Substitutions in a minibinder against an integrase DNA-binding domain

The target is an integrase DNA-binding domain-containing protein from Alphaproteobacteria.

Target sequence: MAQAKLTKRTLDALTAPETGQTFVWDTEIKGFGVRIGAAGTKTFVIQYMNTEGRIRRVKLGRFGVLTVDQARDLAKIKLGAVASGEDPAEDARRARNEMNVSELCEW

Starting minibinder: GGEGEGLSDYERQLQKEREVFQELMKMLKERKKEYKKLSKKDRKAFLKAVVKEADAFLAKNLPELQDEEDVEELLQ

The two are predicted to dock like this:
């Protein structure tokens, strides 16, 4: 399991695998990491165990769109909510469903 | 003009994503200041509200980027 302190320098040095994808996990924030695909796209993720005991992985955004510091801050917020009994993956899905129901109910 | 025509669809999408995330991170910076001033009792509910606000903002502005997965293999 690859681990490193995620910084711009470490992200810039990462190389794409020939096929598939690989992960590098941050040494400071447990559950924060980066996914690297064969095309070279680096995507920040969080991974955590939800209240039902299932492991979830949620995309935060791409390196190049988010800086490492921005992704780290976002990871802290979402993983902090998990520690408070939240499930960010379920909340995002529910938010999309709420918009659909609201539109139908209002008209 | 002509400079805009040199951007690929890929680069246009990246720029849109950057602008949306820039606005989100600005909002979160202000929410972080509020969070730090709260008592321990109030921080949990505030953090839940902030995450819900952030997820709703992204669902509205970048619906094409919402992505979730279960990682069952990691439990073995």
């Amino acid at each position: 399991m690859a681990q490193a302190k995620l910084t711009k320098r470490t992200l810039d040095a990462l190389t794409a695998p020939e096929t598939g994808q690989t992960f590098v996990w941050d040494t400071e924030i447990k559950g924060f990491g980066v996914r690297i695909g064969a095309a070279g796209t680096k995507t920040f993720v969080i991974q955590y165990m939800n209240t039902e005991g299932r492991i979830r992985r949620v995309k935060l955004g791409r390196f190049g769109v988010l800086t490492v510091d921005q992704a780290r801050d976002l990871a802290k917020i979402k993983l902090g909510a998990v520690a408070s009994g939240e499930d960010p993956a379920e909340d995002a899905r529910r938010a999309r469903n709420e918009m659909n129901v609201s539109e139908l109910c209002e008209w | 003009g002509g400079e805009g025509e040199g951007l690929s669809d890929y680069e246009r999408q990246l720029q849109k994503e950057r602008e949306v995330f820039q606005e989100l991170m600005k909002m979160l910076k202000e929410r972080k200041k509020e969070y730090k001033k709260l008592s321990k009792k109030d921080r949990k509910a505030f953090l839940k509200a902030v995450v819900k606000e952030a997820d709703a903002f992204l669902a509205k502005n970048l619906p094409e980027l919402q992505d979730e997965e279960d990682v069952e293999e990691l439990l073995q």

Every structure and every effect on binding described here comes from computation, not experiment.

What do the binder substitutions Met25→Thr and Leu75→Phe do? Met25, in the first helix, rests on target Gln70, and Leu75, in the terminal loop, on target Ile55. Predicted binding is weaker, so the starting design remains the incumbent, the best design so far. The binder shifts, Phe75 meets target Arg54 instead, and Thr25 only grazes Gln70, perhaps because it is too short.

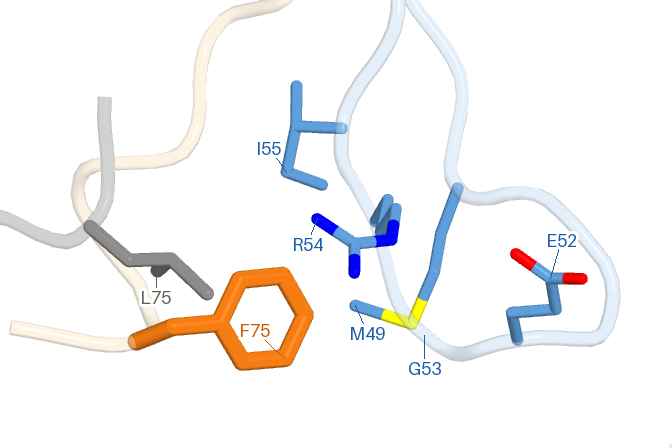
Leu75→Phe near target Arg54 and Ile55, with the old side chain gray, the new one orange and target residues blue. These views use one predicted model apiece and draw its polar contacts as dashes; the text counts only contacts that most of the models share.

How about Glu17→Asp with Glu69→Ile? Glu17 lies against target Val65, while Glu69 forms salt bridges with target Arg35 and Arg57 and a backbone hydrogen bond with the latter. This variant is far less likely to bind, by the model, which cannot place it reliably. Isoleucine cannot form salt bridges and aspartate has less reach, so either may be responsible.

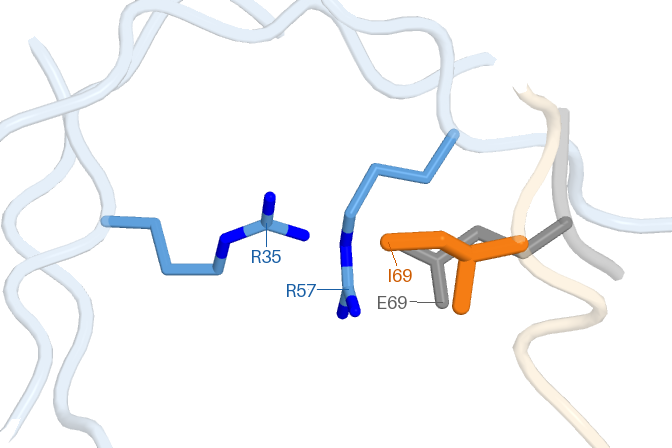
Glu69→Ile, laid onto the incumbent's pose, with target Arg35 and Arg57.

What follows from Asp55→Phe and Glu68→Gln? Asp55, in the second helix, pairs with target Lys78, and loop residue Glu68 brushes target Arg57. Predicted affinity falls sharply, and no dependable binding arrangement emerges. Putting a bulky, uncharged ring in place of the lysine's partner is a plausible cause.

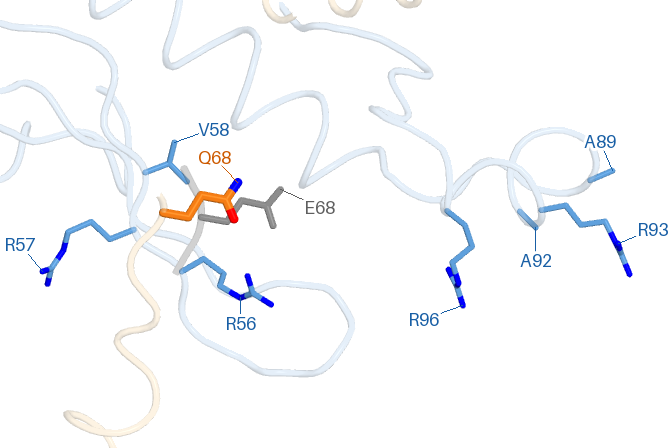
Glu68→Gln near target Arg56, Arg57 and Val58.

And Leu14→Gln with Glu68→Lys? Leu14 sits against target Arg62, and Glu68 hardly reaches target Arg57. Predicted binding is about the same, and the incumbent stays. Gln14 skims target Arg62 and Val65, Lys68 has no lasting partner, and the shifted binder loses its loop's backbone hydrogen bonds to target Ile55 and Arg57. Those bonds appear dispensable.

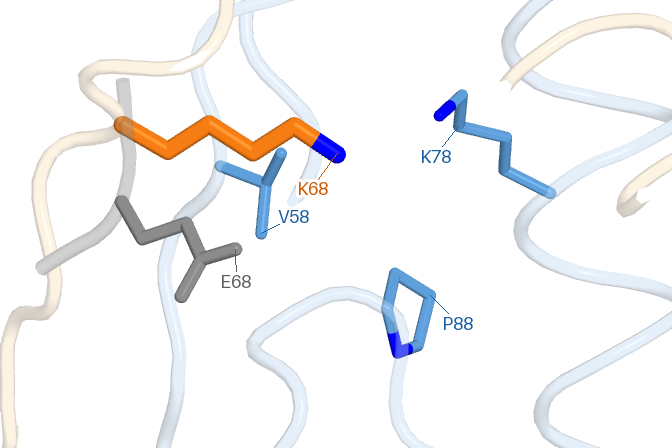
Glu68→Lys, with the old binder laid onto the new pose, and target Val58, Lys78 and Pro88.

What happens with Lys52→Arg, Asp70→Glu and Val71→Ala? Lys52 has no regular partner, Asp70 forms salt bridges with target Arg54 and Arg56, and Val71 contacts target Ile55 and Arg57. Predicted affinity holds level, so none is kept. Arg52 stays free and Glu70 loses the bridges, but Ala71 retains valine's backbone bond to Ile55, and binder Val51 gains contact with target Lys78. These changes may offset one another.

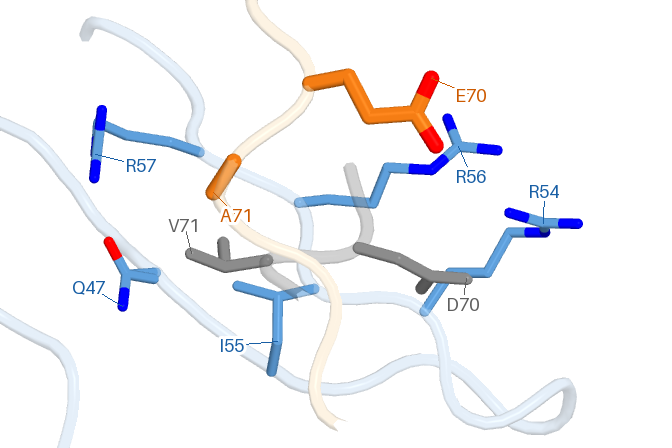
Val71→Ala and Asp70→Glu beside target Arg54, Ile55, Arg56 and Arg57.

Where do Asp55→Asn and Gln66→Glu lead? Asp55 holds the salt bridge to target Lys78, while Gln66 has no consistent contact. The result is a predicted loss. Asn55 still hydrogen-bonds to Lys78, Glu66 grazes target Lys59, and the binder moves, parting its Leu47 from target Ala81. A neutral amide probably holds the lysine less well than a carboxylate does.

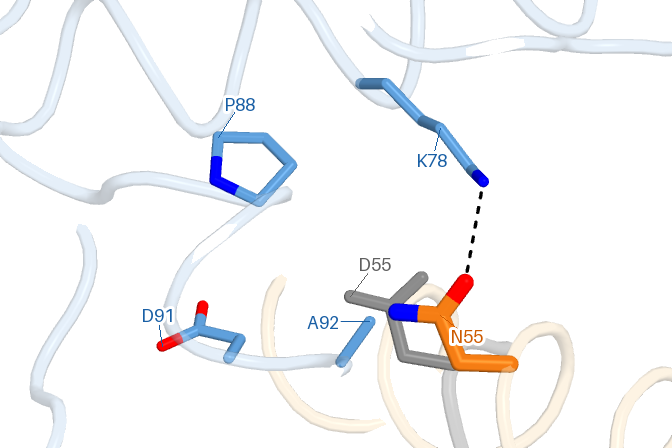
Asp55→Asn with target Lys78, Pro88 and Asp91.

How does the binder take Met25→Arg and Leu75→Tyr? The old side chains lean on target Gln70 and Ile55, respectively. Predicted binding is much weaker, with no trustworthy placement on the target. Arginine may bring unwelcome charge to a site that suits a nonpolar side chain, though the tyrosine could also contribute.

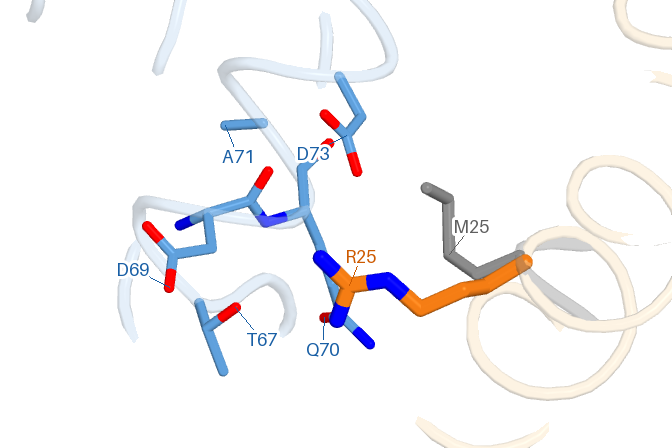
Met25→Arg, laid onto the incumbent's pose, near target Asp69, Gln70 and Asp73.

What comes of Lys44→Gly and Glu68→Asp? Lys44, in the second helix, lies against target Ser84, and Glu68 skims target Arg57. Predicted affinity rises, and this variant becomes the incumbent. Neither new residue keeps a stable contact with the target, so the contacts do not explain the gain.

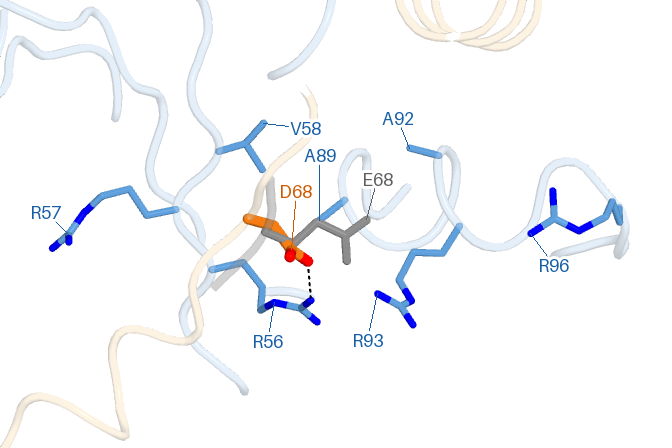
Glu68→Asp near target Arg56, Arg57 and Arg96.

What about Leu28→Pro with Val71→Tyr? In the new incumbent, Leu28 rests on target Ile77, and Val71 only grazes target Arg56. The variant is less likely to bind, by the model. Pro28 still meets Ile77 and Tyr71 brushes target Arg57, but the binder shifts. Proline lacks the backbone hydrogen that a helix needs and may distort the first helix.

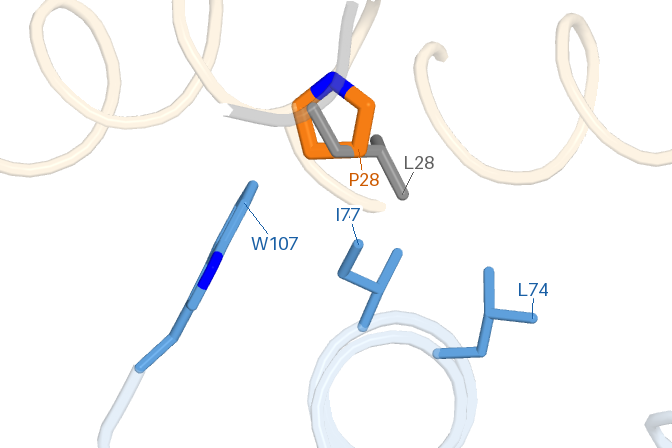
Leu28→Pro with target Leu74, Ile77 and Trp107.

How do Leu14→Glu, Leu28→Phe and Leu65→Ile fare? Leu14 lightly touches target Arg62 and Val65, Leu28 contacts target Ile77, and Leu65 skims target Lys59. Predicted binding is weaker. Ile65 loses touch, yet Glu14 forms a salt bridge with Arg62, Phe28 reaches target Leu74 and Trp107 as well as Ile77, and binder Arg43 pairs with target Glu106. The contacts leave this loss unexplained, and more of them need not mean a better fit.

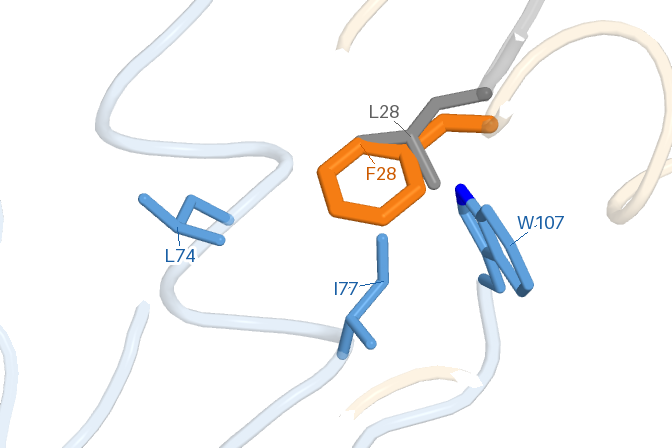
Leu28→Phe among target Leu74, Ile77 and Trp107.

What is the effect of Tyr10→Phe and Glu69→Gln? Tyr10 just reaches target Arg62, and Glu69 has no steady partner in this incumbent. Predicted affinity is essentially unchanged, and neither is adopted. Phe10 skims Arg62 and Gln69 skims target Arg57, suggesting that the missing hydroxyl and charge were doing little here.

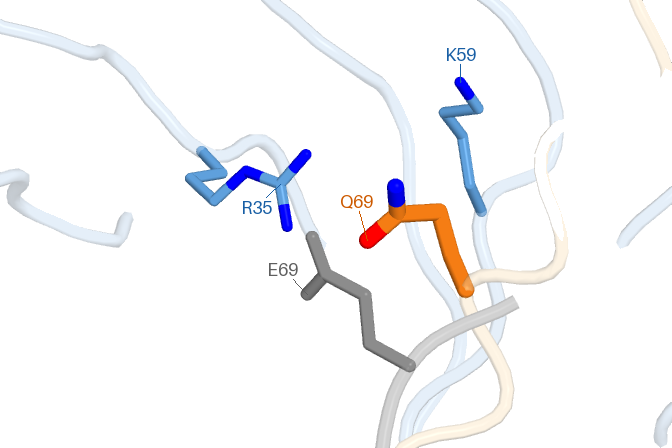
Glu69→Gln, with the old binder laid onto the new pose, and target Arg35 and Lys59.

And if the substitutions are Leu47→Val and Val71→Leu? Leu47, in the second helix, nestles among target Ile77, Gly80, Ala81 and Trp107, while Val71 grazes target Arg56. A large predicted loss follows. The binder shifts and Leu71 settles on Arg56, but Val47 keeps only Ile77 and Ala81. Valine is probably too short to span this nonpolar patch.

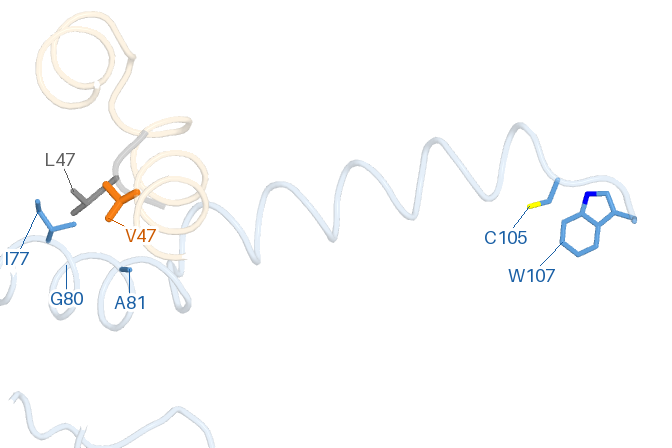
Leu47→Val with target Ile77, Gly80, Ala81 and Trp107.

What do Gly44→Met and Leu47→Tyr bring? Gly44 has no regular contact, and Leu47 covers the target patch from Ile77 to Trp107. Predicted affinity falls. In a shifted pose, Met44 brushes target Ser84, while Tyr47 hydrogen-bonds to the backbone of target Lys76 and Ile77 but misses Trp107. The polar bonds may not repay the lost nonpolar contact.

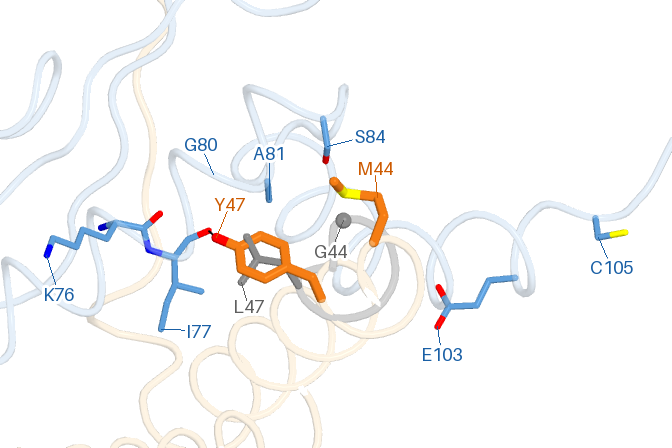
Leu47→Tyr and Gly44→Met near target Lys76, Ile77, Ala81 and Ser84.

How about Leu28→Arg with Lys40→Arg? Leu28 lies on target Ile77, and Lys40 makes no lasting contact. The model finds this variant far less likely to bind and cannot settle on a position for it. A charge pressed against isoleucine seems a likelier cause than the mild exchange at position 40.

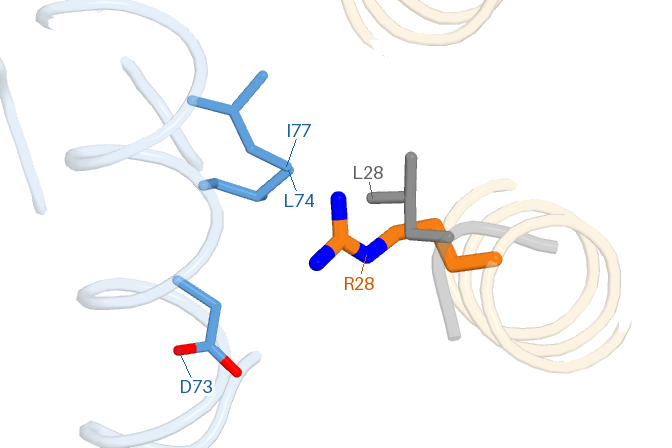
Leu28→Arg beside target Asp73, Leu74 and Ile77.

What happens with Lys48→Arg and Val51→Ser? Both sit in the second helix, Lys48 against target Glu86 and Val51 against target Ile77 and Lys78. Predicted binding is stronger, making this variant the incumbent. Arg48 keeps Glu86, adds target Ala81 and hydrogen-bonds to both the backbone and side chain of target Ser84, while Ser51 touches only lightly. The binder shifts, bringing its Arg43 to target Glu106 and its Val50 to Ile77. Arginine's several hydrogen-bond donors may help, as may the room left by serine.

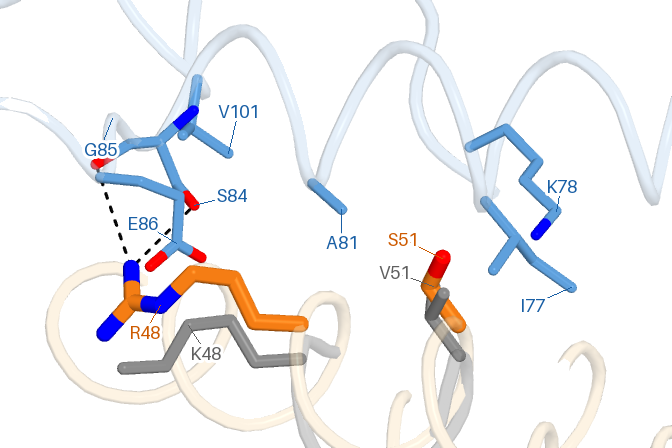
Lys48→Arg and Val51→Ser with target Ile77, Lys78, Ala81, Ser84 and Glu86.

Where do Met25→Phe, Glu69→Lys and Leu75→Glu take the design? Met25 now contacts target Gln70 and Leu74, Glu69 skims target Arg56 and Arg57, and Leu75 rests on target Ile55. The outcome is a predicted gain, and all three pass into the incumbent. Phe25 keeps both partners, Lys69 and Glu75 have none, and the binder's own Leu74 comes against target Arg57. The ring may cover its site better than methionine, though its share cannot be separated from the loop changes.

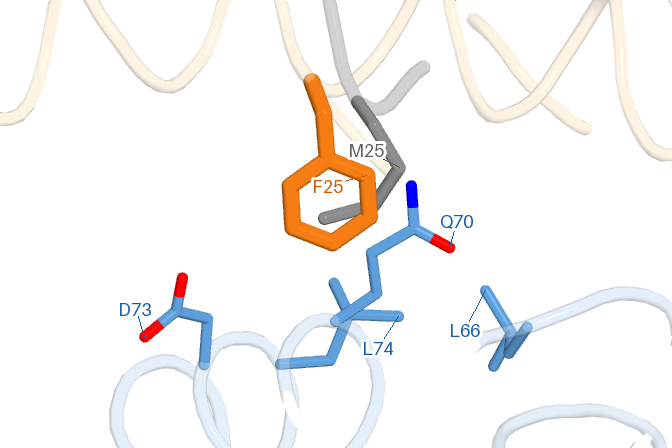
Met25→Phe with target Leu66, Gln70, Asp73 and Leu74.

What follows from Leu28→Tyr and Tyr35→Ile? In the first helix, Leu28 contacts target Ile77 and Tyr35 contacts target Trp107. Predicted affinity drops steeply. Tyr28 still meets Ile77, but the binder moves and Ile35 loses Trp107. Both crowding at position 28 and the loss of an aromatic partner for the tryptophan could contribute.

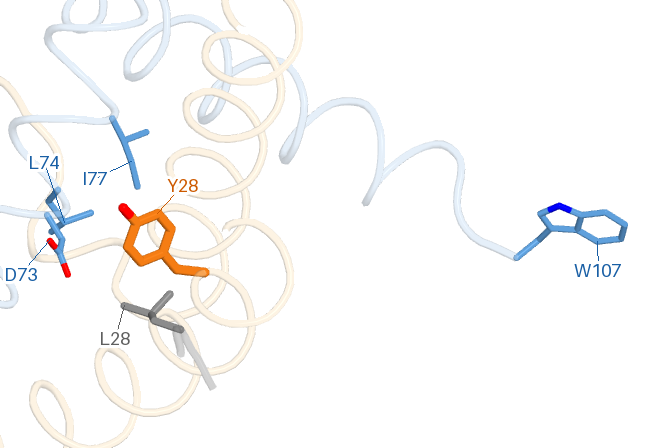
Leu28→Tyr near target Leu74, Ile77 and Trp107.

How do Phe21→Tyr, Leu47→Tyr and Asp67→Thr fare? Phe21 lies on target Val65 and Leu66, Leu47 spans target Ile77, Gly80, Ala81 and Trp107, and Asp67 has no fixed partner. Predicted binding is weaker. Tyr21 adds a hydrogen bond to the backbone of target Leu60, and Thr67 grazes target Arg96. Tyr47 again misses Trp107, a plausible source of the loss.

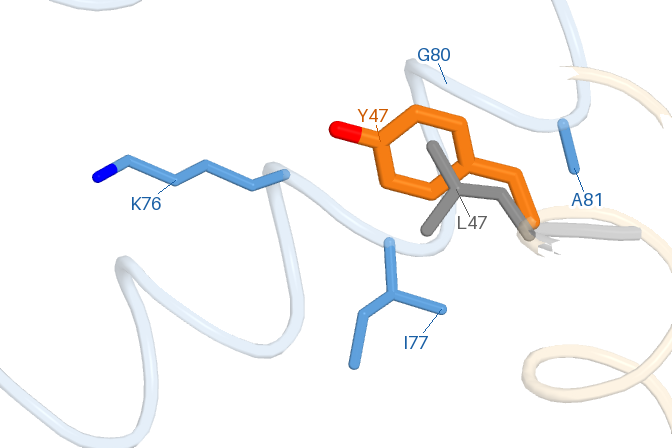
Leu47→Tyr, with the old binder laid onto the new pose, and target Lys76, Ile77, Gly80 and Ala81.

And Ala45→Ser with Leu47→His? Ala45 brushes target Ser84, and Leu47 fills its nonpolar patch. This variant is less likely to bind, by the model. Ser45 loses contact, while His47 hydrogen-bonds to the backbone of target Lys76 and Ile77 but gives up packing against Ile77 and Trp107. A polar ring appears to suit this surface less well than leucine.

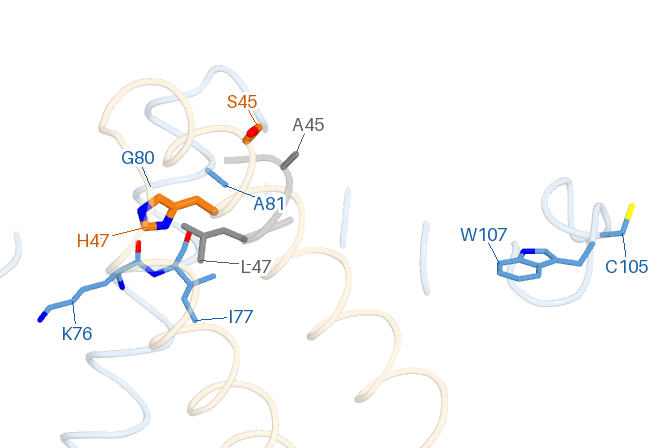
Leu47→His and Ala45→Ser near target Lys76, Ile77, Ala81 and Trp107.

The best design overall therefore carries Met25→Phe, Lys44→Gly, Lys48→Arg, Val51→Ser, Glu68→Asp, Glu69→Lys and Leu75→Glu. Its interface is modelled with confidence, and its predicted binding is far stronger than the starting design's.

Final sequence: GGEGEGLSDYERQLQKEREVFQELFKMLKERKKEYKKLSKKDRGAFLRAVSKEADAFLAKNLPELQDDKDVEELEQ

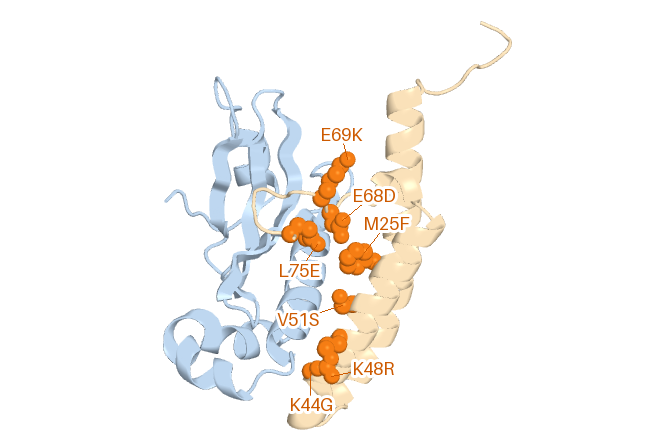
The final complex, with the target pale blue, the binder pale orange and side chains that differ from the start as orange spheres.

What does this target want from a binder? The predictions favor a nonpolar core: binder Phe21 on target Val65 and Leu66, Phe25 on target Gln70 and Leu74, Leu28 on target Ile77, and Leu47 across target Ile77, Gly80, Ala81 and Trp107. Binder Tyr35 and Val50 also cover Trp107. Around this core, they favor an acidic residue at binder position 55 for target Lys78, Arg48 for target Ser84, and Arg43 for target Glu106. Small residues suit binder positions 44 and 51, where glycine and serine end up hydrogen-bonded to target Ser84 and Lys78, respectively. The terminal loop still meets target Ile55 and Arg57, but many of its original contacts seem expendable.

Every variant pairs or groups its substitutions, so single effects remain inferences. Still, the predictions argue against arginine at binder positions 25 and 28, removing the charge at 55, and replacing Leu28 or Leu47, especially with a side chain at 47 that gains hydrogen bonds but lets go of target Trp107.